The target is an ISAzo13 family transposase from Cyanophyceae, or possibly one domain of it. The site is a mostly helical surface, rich in arginine and lysine, with exposed methionines and an adjoining loop. The binder is an antibody Fv.

Target sequence: MAKKVPIEVNADLKLLYRQTSEKLRGCDQRQFMAQLVQQWGRGGYTFAEKELGWNRRTIRKGMMGLTHGLSIADGF

Starting design: VH: EVQLVESGGGLVQPGGSLRLSCATSGYTIGDFSSHWMRQAPGKGLEWVAGITEGATSTSYADSVKGRFTISVDKSKNTLYLQMNSLRAEDTAVYYCARAPSKDSDDPDDDSMVWGQGTLVTVSS VL: DIQMTQSPSSLSASVGDRVTITCRASQDIQDFLNWYQQKPGKAPKLLIYYAEILESGVPSRFSGSGSGTDYTLTISSLQPEDFATYYCQQFWTVPFTFGAGTKVEIK

The two are predicted to dock like this:
Amino acid sequence: MAKKVPIEVNADLKLLYRQTSEKLRGCDQRQFMAQLVQQWGRGGYTFAEKELGWNRRTIRKGMMGLTHGLSIADGF
Amino acid sequence: EVQLVESGGGLVQPGGSLRLSCATSGYTIGDFSSHWMRQAPGKGLEWVAGITEGATSTSYADSVKGRFTISVDKSKNTLYLQMNSLRAEDTAVYYCARAPSKDSDDPDDDSMVWGQGTLVTVSS
Amino acid sequence: DIQMTQSPSSLSASVGDRVTITCRASQDIQDFLNWYQQKPGKAPKLLIYYAEILESGVPSRFSGSGSGTDYTLTISSLQPEDFATYYCQQFWTVPFTFGAGTKVEIK
């Protein structure tokens, strides 16, 4: 069952996510961003862009890597 | 310029076989997942089969499992669909498609690209 | 499998009208949604990908919106060349699935 989950991230967590993201590179960085956005669900892309300064395209690339591997592996 | 061109369609009797080809250019086929879709006359669109980047895994719609085989020849940059035990309900225009890349930094790799289609008619 | 429920199945509108087509997924597809235009005898033409991004060469009167399970294609001012059938498609997971289509007719 897909339910809306409110995004509740305080200032300390925002800083942690930004700092963690900045220490990662390439695929690992994209997957970290995507995993958070996936957990947040609806509104996660917009929150990441507006509150964390993350690029929506980068998040989608990470999401594609996580999702196609997981979802396509289920069907492949 | 990215292009996909299907060929190999035609008229075939029920129980027969056909092999469709999808010649691709403007990209490296193994860097993307590749898919076949189809559209029966006057009907909507249906996904048929897919093959992952690097051709590591395949998947099929339930309606074609055991009868169709998707494959890639990387040296020819060509996608194939081997269709066996054809039925009247397999009659459709078949399209190949390149799915968006999961790893590319090139914005042109973010969209799904389709061929123009090849007609398969399964009839007595 | 993810079912895509598209509505309406058909509509008639005048040139200049605002047209809205909706697509509902049976589960969250994370904006992994394409919109296509198809004219008779032609392959589907990609209009919008990732729910909101306009494909190169597509007129700006087309736009996409929505998230989660509910998505919308809008034509802000319908033109005579927009007479076509429109499809949504999720690409979150295989099998990729399509809406049943919306036939747009010009009055």
């Amino acid at each position: 069952m897909a339910k809306k989950v409110p995004i509740e991230v305080n200032a300390d967590l925002k800083l942690l996510y930004r700092q963690t993201s900045e220490k990662l590179r390439g695929c690992d960085q994209r997957q970290f961003m995507a995993q958070l956005v996936q957990q947040w669900g609806r509104g996660g892309y917009t929150f990441a862009e507006k509150e964390l300064g993350w690029n929506r395209r980068t998040i989608r690339k990470g999401m594609m890597g996580l999702t196609h591997g997981l979802s396509i592996a289920d069907g492949f | 310029e990215v292009q996909l061109v299907e060929s190999g369609g035609g008229l075939v009797q029920p129980g027969g076989s056909l092999r469709l080809s999808c010649a691709t250019s403007g990209y490296t086929i193994g860097d993307f997942s590749s898919h076949w879709m189809r559209q029966a006359p006057g009907k909507g669109l249906e996904w048929v089969a897919g093959i992952t980047e690097g051709a590591t895994s395949t998947s099929y719609a339930d309606s074609v499992k055991g009868r169709f085989t998707i494959s890639v020849d990387k040296s020819k940059n060509t996608l194939y669909l081997q269709m066996n035990s054809l039925r009247a309900e397999d009659t459709a225009v078949y399209y190949c498609a390149r799915a968006p890349s999961k790893d590319s930094d090139d914005p042109d790799d973010d969209s799904m690209v389709w061929g123009q289609g090849t007609l398969v008619t399964v009839s007595s | 499998d993810i079912q895509m429920t598209q509505s309406p199945s058909s509509l008639s509108a005048s040139v200049g009208d605002r047209v809205t087509i909706t697509c509902r997924a049976s589960q969250d597809i994370q904006d992994f949604l394409n919109w296509y235009q198809q004219k008779p005898g032609k392959a589907p033409k990609l209009l919008i990908y990732y729910a909101e991004i306009l494909e190169s060469g597509v007129p700006s009167r087309f736009s996409g919106s929505g998230s989660g399970t509910d998505y919308t294609l809008t034509i802000s001012s319908l033109q005579p060349e927009d007479f076509a059938t429109y499809y949504c498609q999720q690409f979150w997971t295989v099998p990729f699935t399509f809406g049943a289509g919306t036939k747009v007719e010009i009055k």

Numbering runs sequentially along each chain, without a standard antibody scheme. All structures and outcomes here are computed, and none has been checked by experiment. Each round alters the running best, which at first is the starting design.

Round 1. What is the net effect on binding of heavy-chain T52Y and S59D with light-chain F91L?

Result: a predicted net loss. Heavy-chain T52 and S59, in CDR-H2, rest against target F76, while light-chain F91 grazes target M64 and H68. The variant cannot be placed reliably, so its contacts are unknown. Added bulk or charge beside that phenylalanine may be unwelcome, but no single substitution can be blamed.

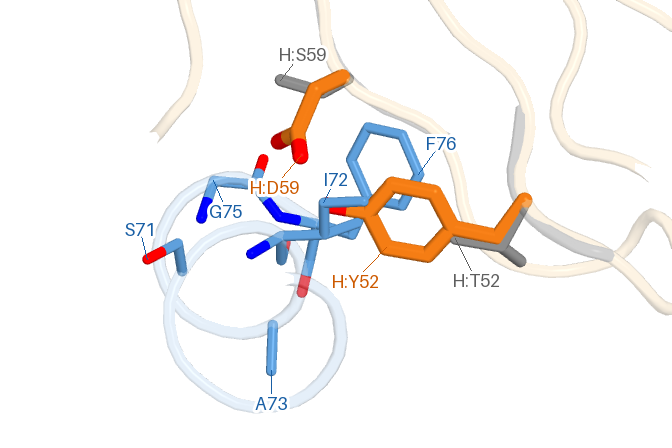
Heavy-chain T52Y and S59D, overlaid on the earlier pose near target I72 and F76, with old side chains gray, new ones orange and target residues blue. Each close-up shows one of several predicted models, with close polar atoms joined by dashes; a bond that most other predictions lack is treated as absent in the text.

Round 2. Is the variant with heavy-chain S57K and K102D an upgrade or a downgrade?

Result: a predicted downgrade. Heavy-chain S57 only brushes target F76, but K102, in CDR-H3, lies against target M64. The variant's position is uncertain. Lysine has a long hydrocarbon stem that aspartate lacks, so lost packing is one possible cause.

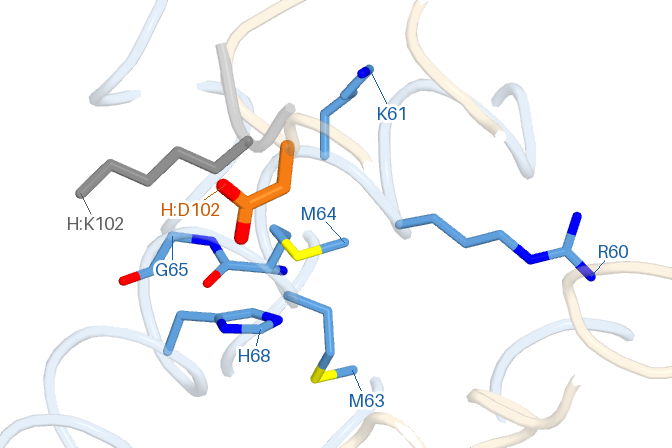
Heavy-chain K102D, overlaid on the earlier pose near target K61, M64 and H68.

Round 3. How would you characterise the effect of heavy-chain S59Y with light-chain Y50T and F96G?

Result: unfavourable, as binding is predicted to suffer. Light-chain Y50 leans on target R60, and light-chain F96 on target H68. Both rings go, while a new one arrives where heavy-chain S59 meets target F76. No dependable pose emerges, perhaps because threonine and glycine leave gaps.

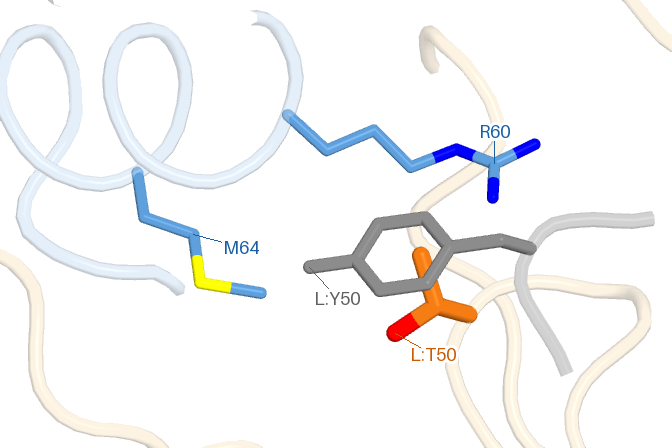
Light-chain Y50T beside target R60 and M64.

Round 4. What happens to binding if we go with heavy-chain A55G and K102Y plus light-chain D31E?

Result: it is predicted to weaken. Heavy-chain A55 has no lasting contact, heavy-chain K102 touches target M64, and light-chain D31 forms a salt bridge with target R56. The variant has no trustworthy placement, and the old contacts do not reveal which substitution matters.

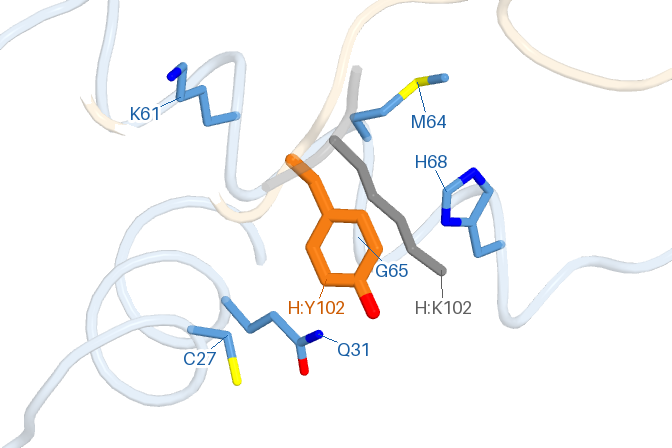
Heavy-chain K102Y among target Q31, K61, M64 and H68.

Round 5. What is the net effect of heavy-chain P100D alone?

Result: a net loss in predicted binding. This CDR-H3 proline sits against target M64, and without it the complex is poorly defined. Proline restricts the backbone, so this version of the interface may depend on its hold over the loop's shape.

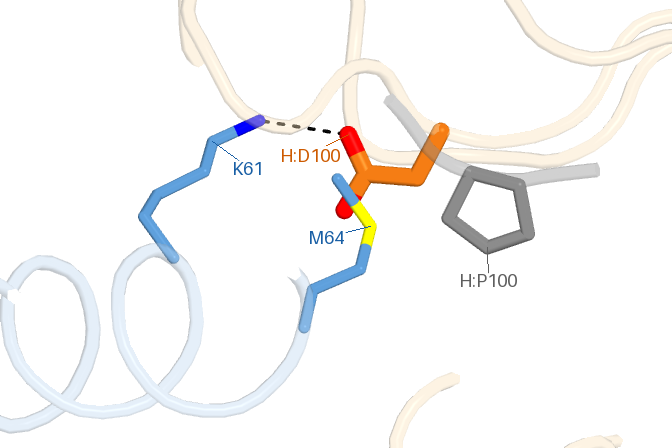
Heavy-chain P100D beside target K61 and M64.

Round 6. Is light-chain E52S an upgrade or a downgrade?

Result: a downgrade in the modelling. This CDR-L2 glutamate forms salt bridges with target R56 and R60, which neutral serine cannot do, and the variant finds no convincing pose. With nothing else changed, we can reasonably infer that negative charge is useful here.

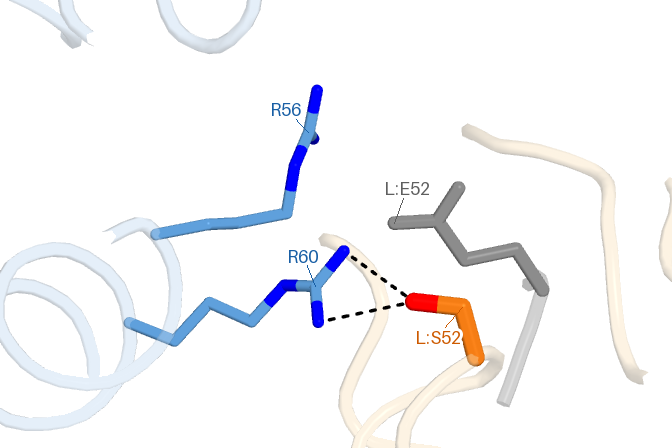
Light-chain E52S beside target R56 and R60.

Round 7. How would you characterise light-chain Q30Y?

Result: favourable, with binding predicted to improve. The CDR-L1 glutamine only skims target V37, Q38, G41, Y45 and M63. Tyrosine settles against target Q38 and M63 and makes a backbone hydrogen bond with Y45, and neighbouring light-chain D31 now touches target Y45 too. The broad ring seems to fill space that glutamine leaves loosely occupied. This becomes the running best.

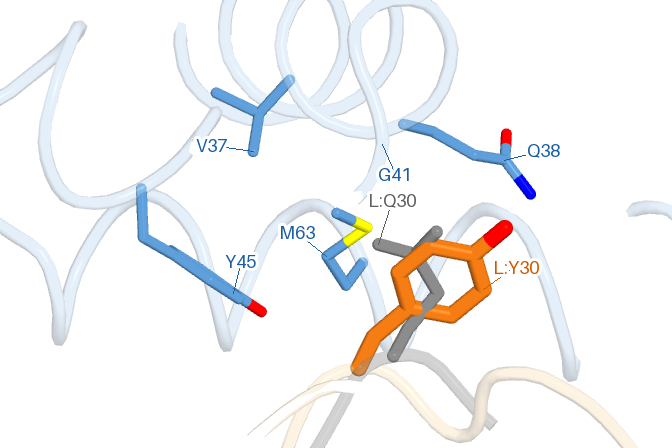
Light-chain Q30Y among target Q38, Y45 and M63.

Round 8. What happens if we go with heavy-chain D103A plus light-chain Y30F and Y50R?

Result: predicted binding gets much weaker. Alanine cannot keep the salt bridge from heavy-chain D103 to target R30. Phenylalanine at light-chain 30 lacks the hydroxyl that may serve the bond with target Y45, and arginine at light-chain 50 brings positive charge toward target R60. Any of these could contribute, and there is no reliable pose to decide among them.

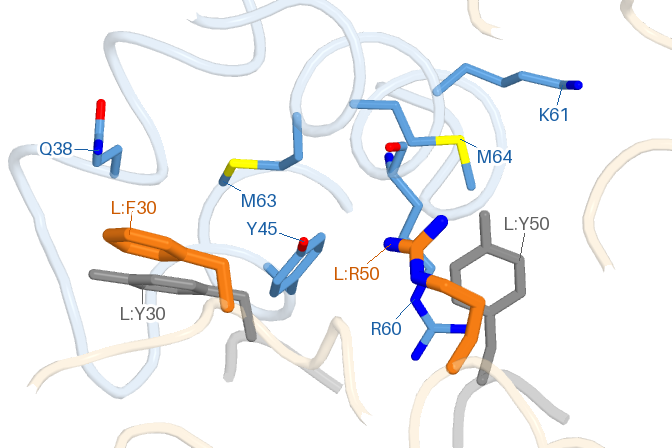
Light-chain Y30F and Y50R near target Q38, Y45, R60 and M63.

Round 9. What is the net effect of light-chain F32W?

Result: a large predicted loss. The CDR-L1 phenylalanine nestles against target M63 and M64, whereas the tryptophan variant cannot be positioned with confidence. Both side chains are aromatic and hydrophobic, so the likely problem is size: this spot appears to have little spare room.

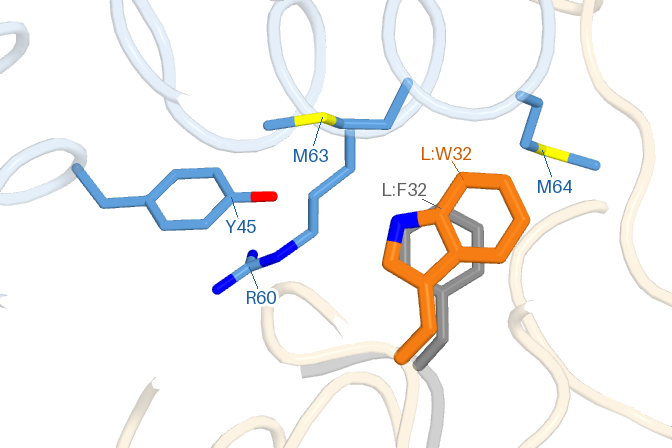
Light-chain F32W beside target R60, M63 and M64.

Round 10. Is heavy-chain D106Q with light-chain Y50D and W92Q an upgrade or a downgrade?

Result: a steep predicted downgrade. Heavy-chain D106 has a backbone hydrogen bond with target R57, and light-chain Y50 lies along target R60. Light-chain W92, in CDR-L3, covers target M63 and T67 and makes a backbone hydrogen bond with the latter. The variant's pose is unresolved. An acid near target R60 sounds attractive, but may not repay the aromatic surface given up.

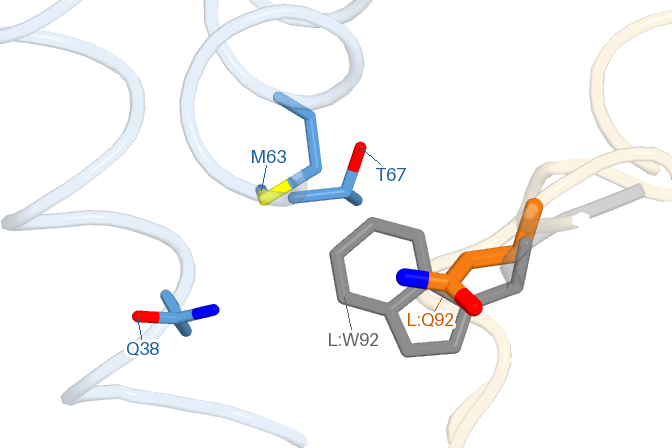
Light-chain W92Q beside target Q38, M63 and T67.

Round 11. How would you characterise heavy-chain S104E with light-chain D31W and F32D?

Result: strongly unfavourable in the prediction. Heavy-chain S104 only grazes target R57 and K61. Light-chain D31, however, pairs with target R56 and R60, and light-chain F32 meets target M63 and M64. No credible pose is found, plausibly because the chemistry is now reversed, with a ring offered to the arginines and an acid to the methionines.

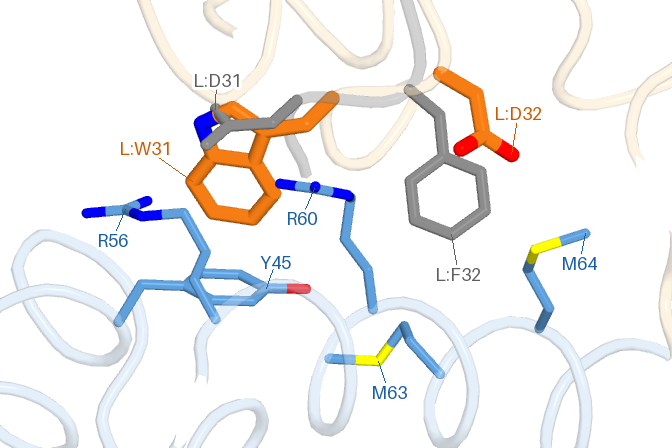
Light-chain D31W and F32D near target R56, R60, M63 and M64.

Round 12. What happens if we go with heavy-chain S59R and light-chain T93I?

Result: predicted binding improves. Heavy-chain S59 is only loosely in touch with target D74 and F76, whereas arginine reaches D74 to form a salt bridge. Light-chain T93 hardly meets target T67, whereas isoleucine finds a hydrophobic partner in target I72. Either new contact could explain the gain, and both substitutions enter the running best.

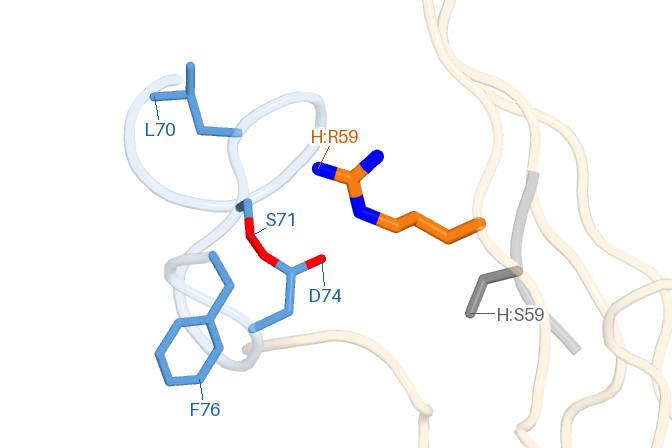
Heavy-chain S59R near target L70, D74 and F76.

Round 13. What is the net effect of heavy-chain S104D and D106L?

Result: a predicted net loss. Heavy-chain 104 trades its backbone hydrogen bond with target K61 for one with R57, touches K61 and gains a salt bridge to R30. Heavy-chain 106 loses its backbone bond with target R57, and the leucine finds no steady partner.

The rest of CDR-H3 shifts too. Heavy-chain D105 lets go of target R57 and K61, heavy-chain D109 pairs with them instead, and heavy-chain S101 gains a backbone bond with target K61. These exchanges do not clearly explain the loss, but they show that a new salt bridge is no guarantee of progress.

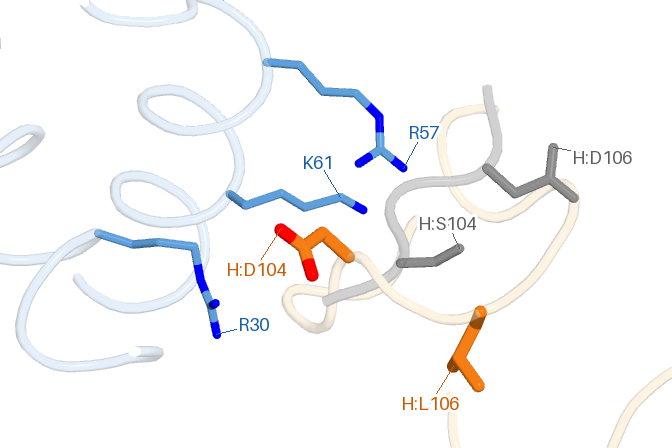
Heavy-chain S104D and D106L near target R30, R57 and K61.

Round 14. Is heavy-chain T52S with light-chain F32L and F91M an upgrade or a downgrade?

Result: a predicted upgrade. At heavy-chain 52, serine keeps threonine's contact with target G69 and adds L70. At light-chain 32, leucine keeps target M63 and M64 and adds R60, which fits the idea of a hydrophobic spot with limited room. At light-chain 91, methionine retains the backbone hydrogen bond with target H68 but gives up contact with M64.

Elsewhere, heavy-chain D105 takes over the salt bridge to target R30 from heavy-chain D103, losing its bond with target R57. Heavy-chain D110 pairs with target K61, light-chain D31 presses against target R60, and heavy-chain K102 leaves target M64. The credit cannot be divided, and all three substitutions carry forward.

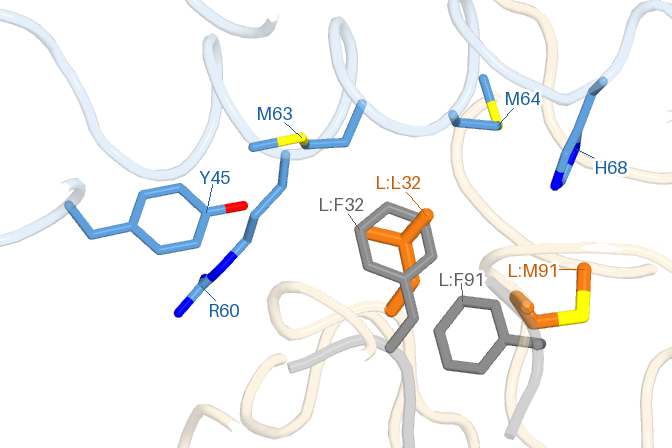
Light-chain F32L and F91M near target R60, M63, M64 and H68.

Round 15. How would you characterise light-chain D31E on its own?

Result: favourable for predicted binding. Like aspartate, glutamate touches target Y45 and R60 and forms salt bridges with R56 and R60. The differences lie nearby: light-chain Y50 gains contact with target R57 and K61, while light-chain I53 loses target R57. The longer acid may let the light chain sit more comfortably. It joins the running best, although it was part of the losing combination in round 4, on a different background.

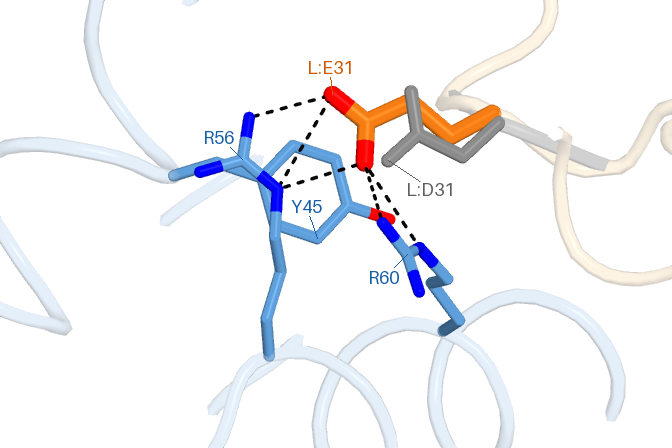
Light-chain D31E beside target Y45, R56 and R60.

Round 16. What happens if we go with light-chain Y30R, L32R and I53L?

Result: predicted binding falls sharply. Light-chain Y30 and L32 cover target Q38, R60, M63 and M64 between them, while light-chain I53 makes only glancing contact with target R57 and R60. The variant cannot be placed securely. The arginines probably suit neither the methionines nor the positive charge around them.

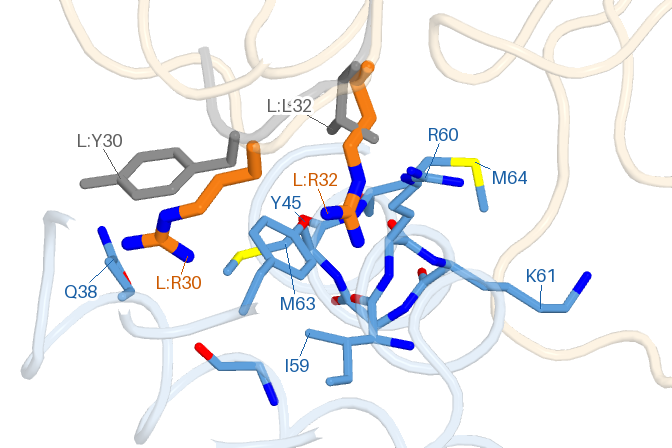
Light-chain L32R and Y30R, overlaid on the earlier pose near target Q38, R60, M63 and M64.

Round 17. What is the net effect of heavy-chain R59S and P100D with light-chain E52D?

Result: a predicted net gain. Heavy-chain R59 by now rests on target L70 without its earlier salt bridge, and serine keeps that contact. Heavy-chain D100 touches target M64, as proline did. Light-chain D52 preserves the salt bridge to target R60, though with less packing. Light-chain I53 regains target R57, and light-chain M91 now lies against target H68.

All three substitutions are kept. Heavy-chain P100D lost on its own in round 5, so either the changed surroundings accommodate it or its companions outweigh its cost; the contacts do not tell us which.

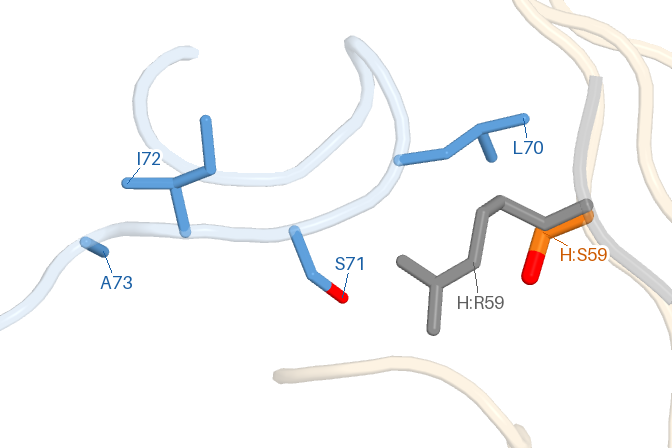
Heavy-chain R59S near target L70, S71 and I72.

The round 17 design is the overall best, with a confidently modelled interface and predicted binding far better than at the start. It carries heavy-chain T52S and P100D and light-chain Q30Y, D31E, F32L, E52D, F91M and T93I, with heavy-chain 59 back at serine.

Final design: VH: EVQLVESGGGLVQPGGSLRLSCATSGYTIGDFSSHWMRQAPGKGLEWVAGISEGATSTSYADSVKGRFTISVDKSKNTLYLQMNSLRAEDTAVYYCARADSKDSDDPDDDSMVWGQGTLVTVSS VL: DIQMTQSPSSLSASVGDRVTITCRASQDIYELLNWYQQKPGKAPKLLIYYADILESGVPSRFSGSGSGTDYTLTISSLQPEDFATYYCQQMWIVPFTFGAGTKVEIK

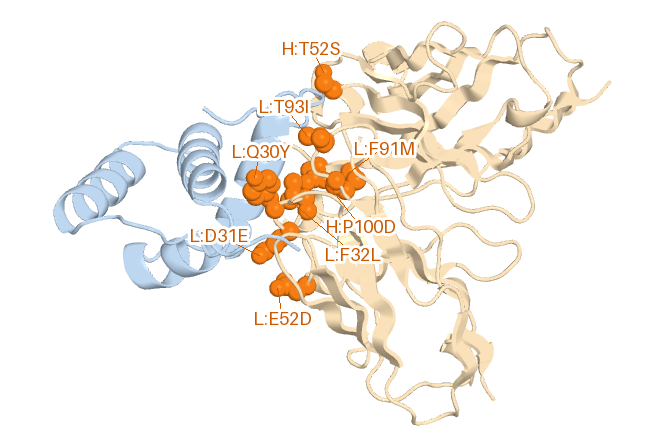
The whole final complex, with the target pale blue, the binder pale orange and side chains that differ from the start as orange spheres.

So what does this target want from a binder? The predictions favour acids facing its basic residues: glutamate at light-chain 31 for target R56 and R60, an acid at light-chain 52 for target R60, and heavy-chain D105 and D110 for target R30, R57 and K61.

Around target M63 and M64, they favour well-fitted hydrophobic surface: tyrosine at light-chain 30, a modest side chain such as leucine at light-chain 32, and tryptophan at light-chain 92. Light-chain Y50 lies across target R57, R60 and K61, and every variant replacing it fared worse, though always with other substitutions present. Along the target loop from H68 to S71, the best model uses hydrophobic residues at light-chain 91, 93, 94 and 96, and small serines at heavy-chain 52 and 59.

The predictions argue against tryptophan at light-chain 32 and against removing the charge at light-chain 52. Less directly, since the evidence comes from combined substitutions, they discourage charged side chains at light-chain 30 and 32 and stripping the rings from light-chain 50, 92 and 96.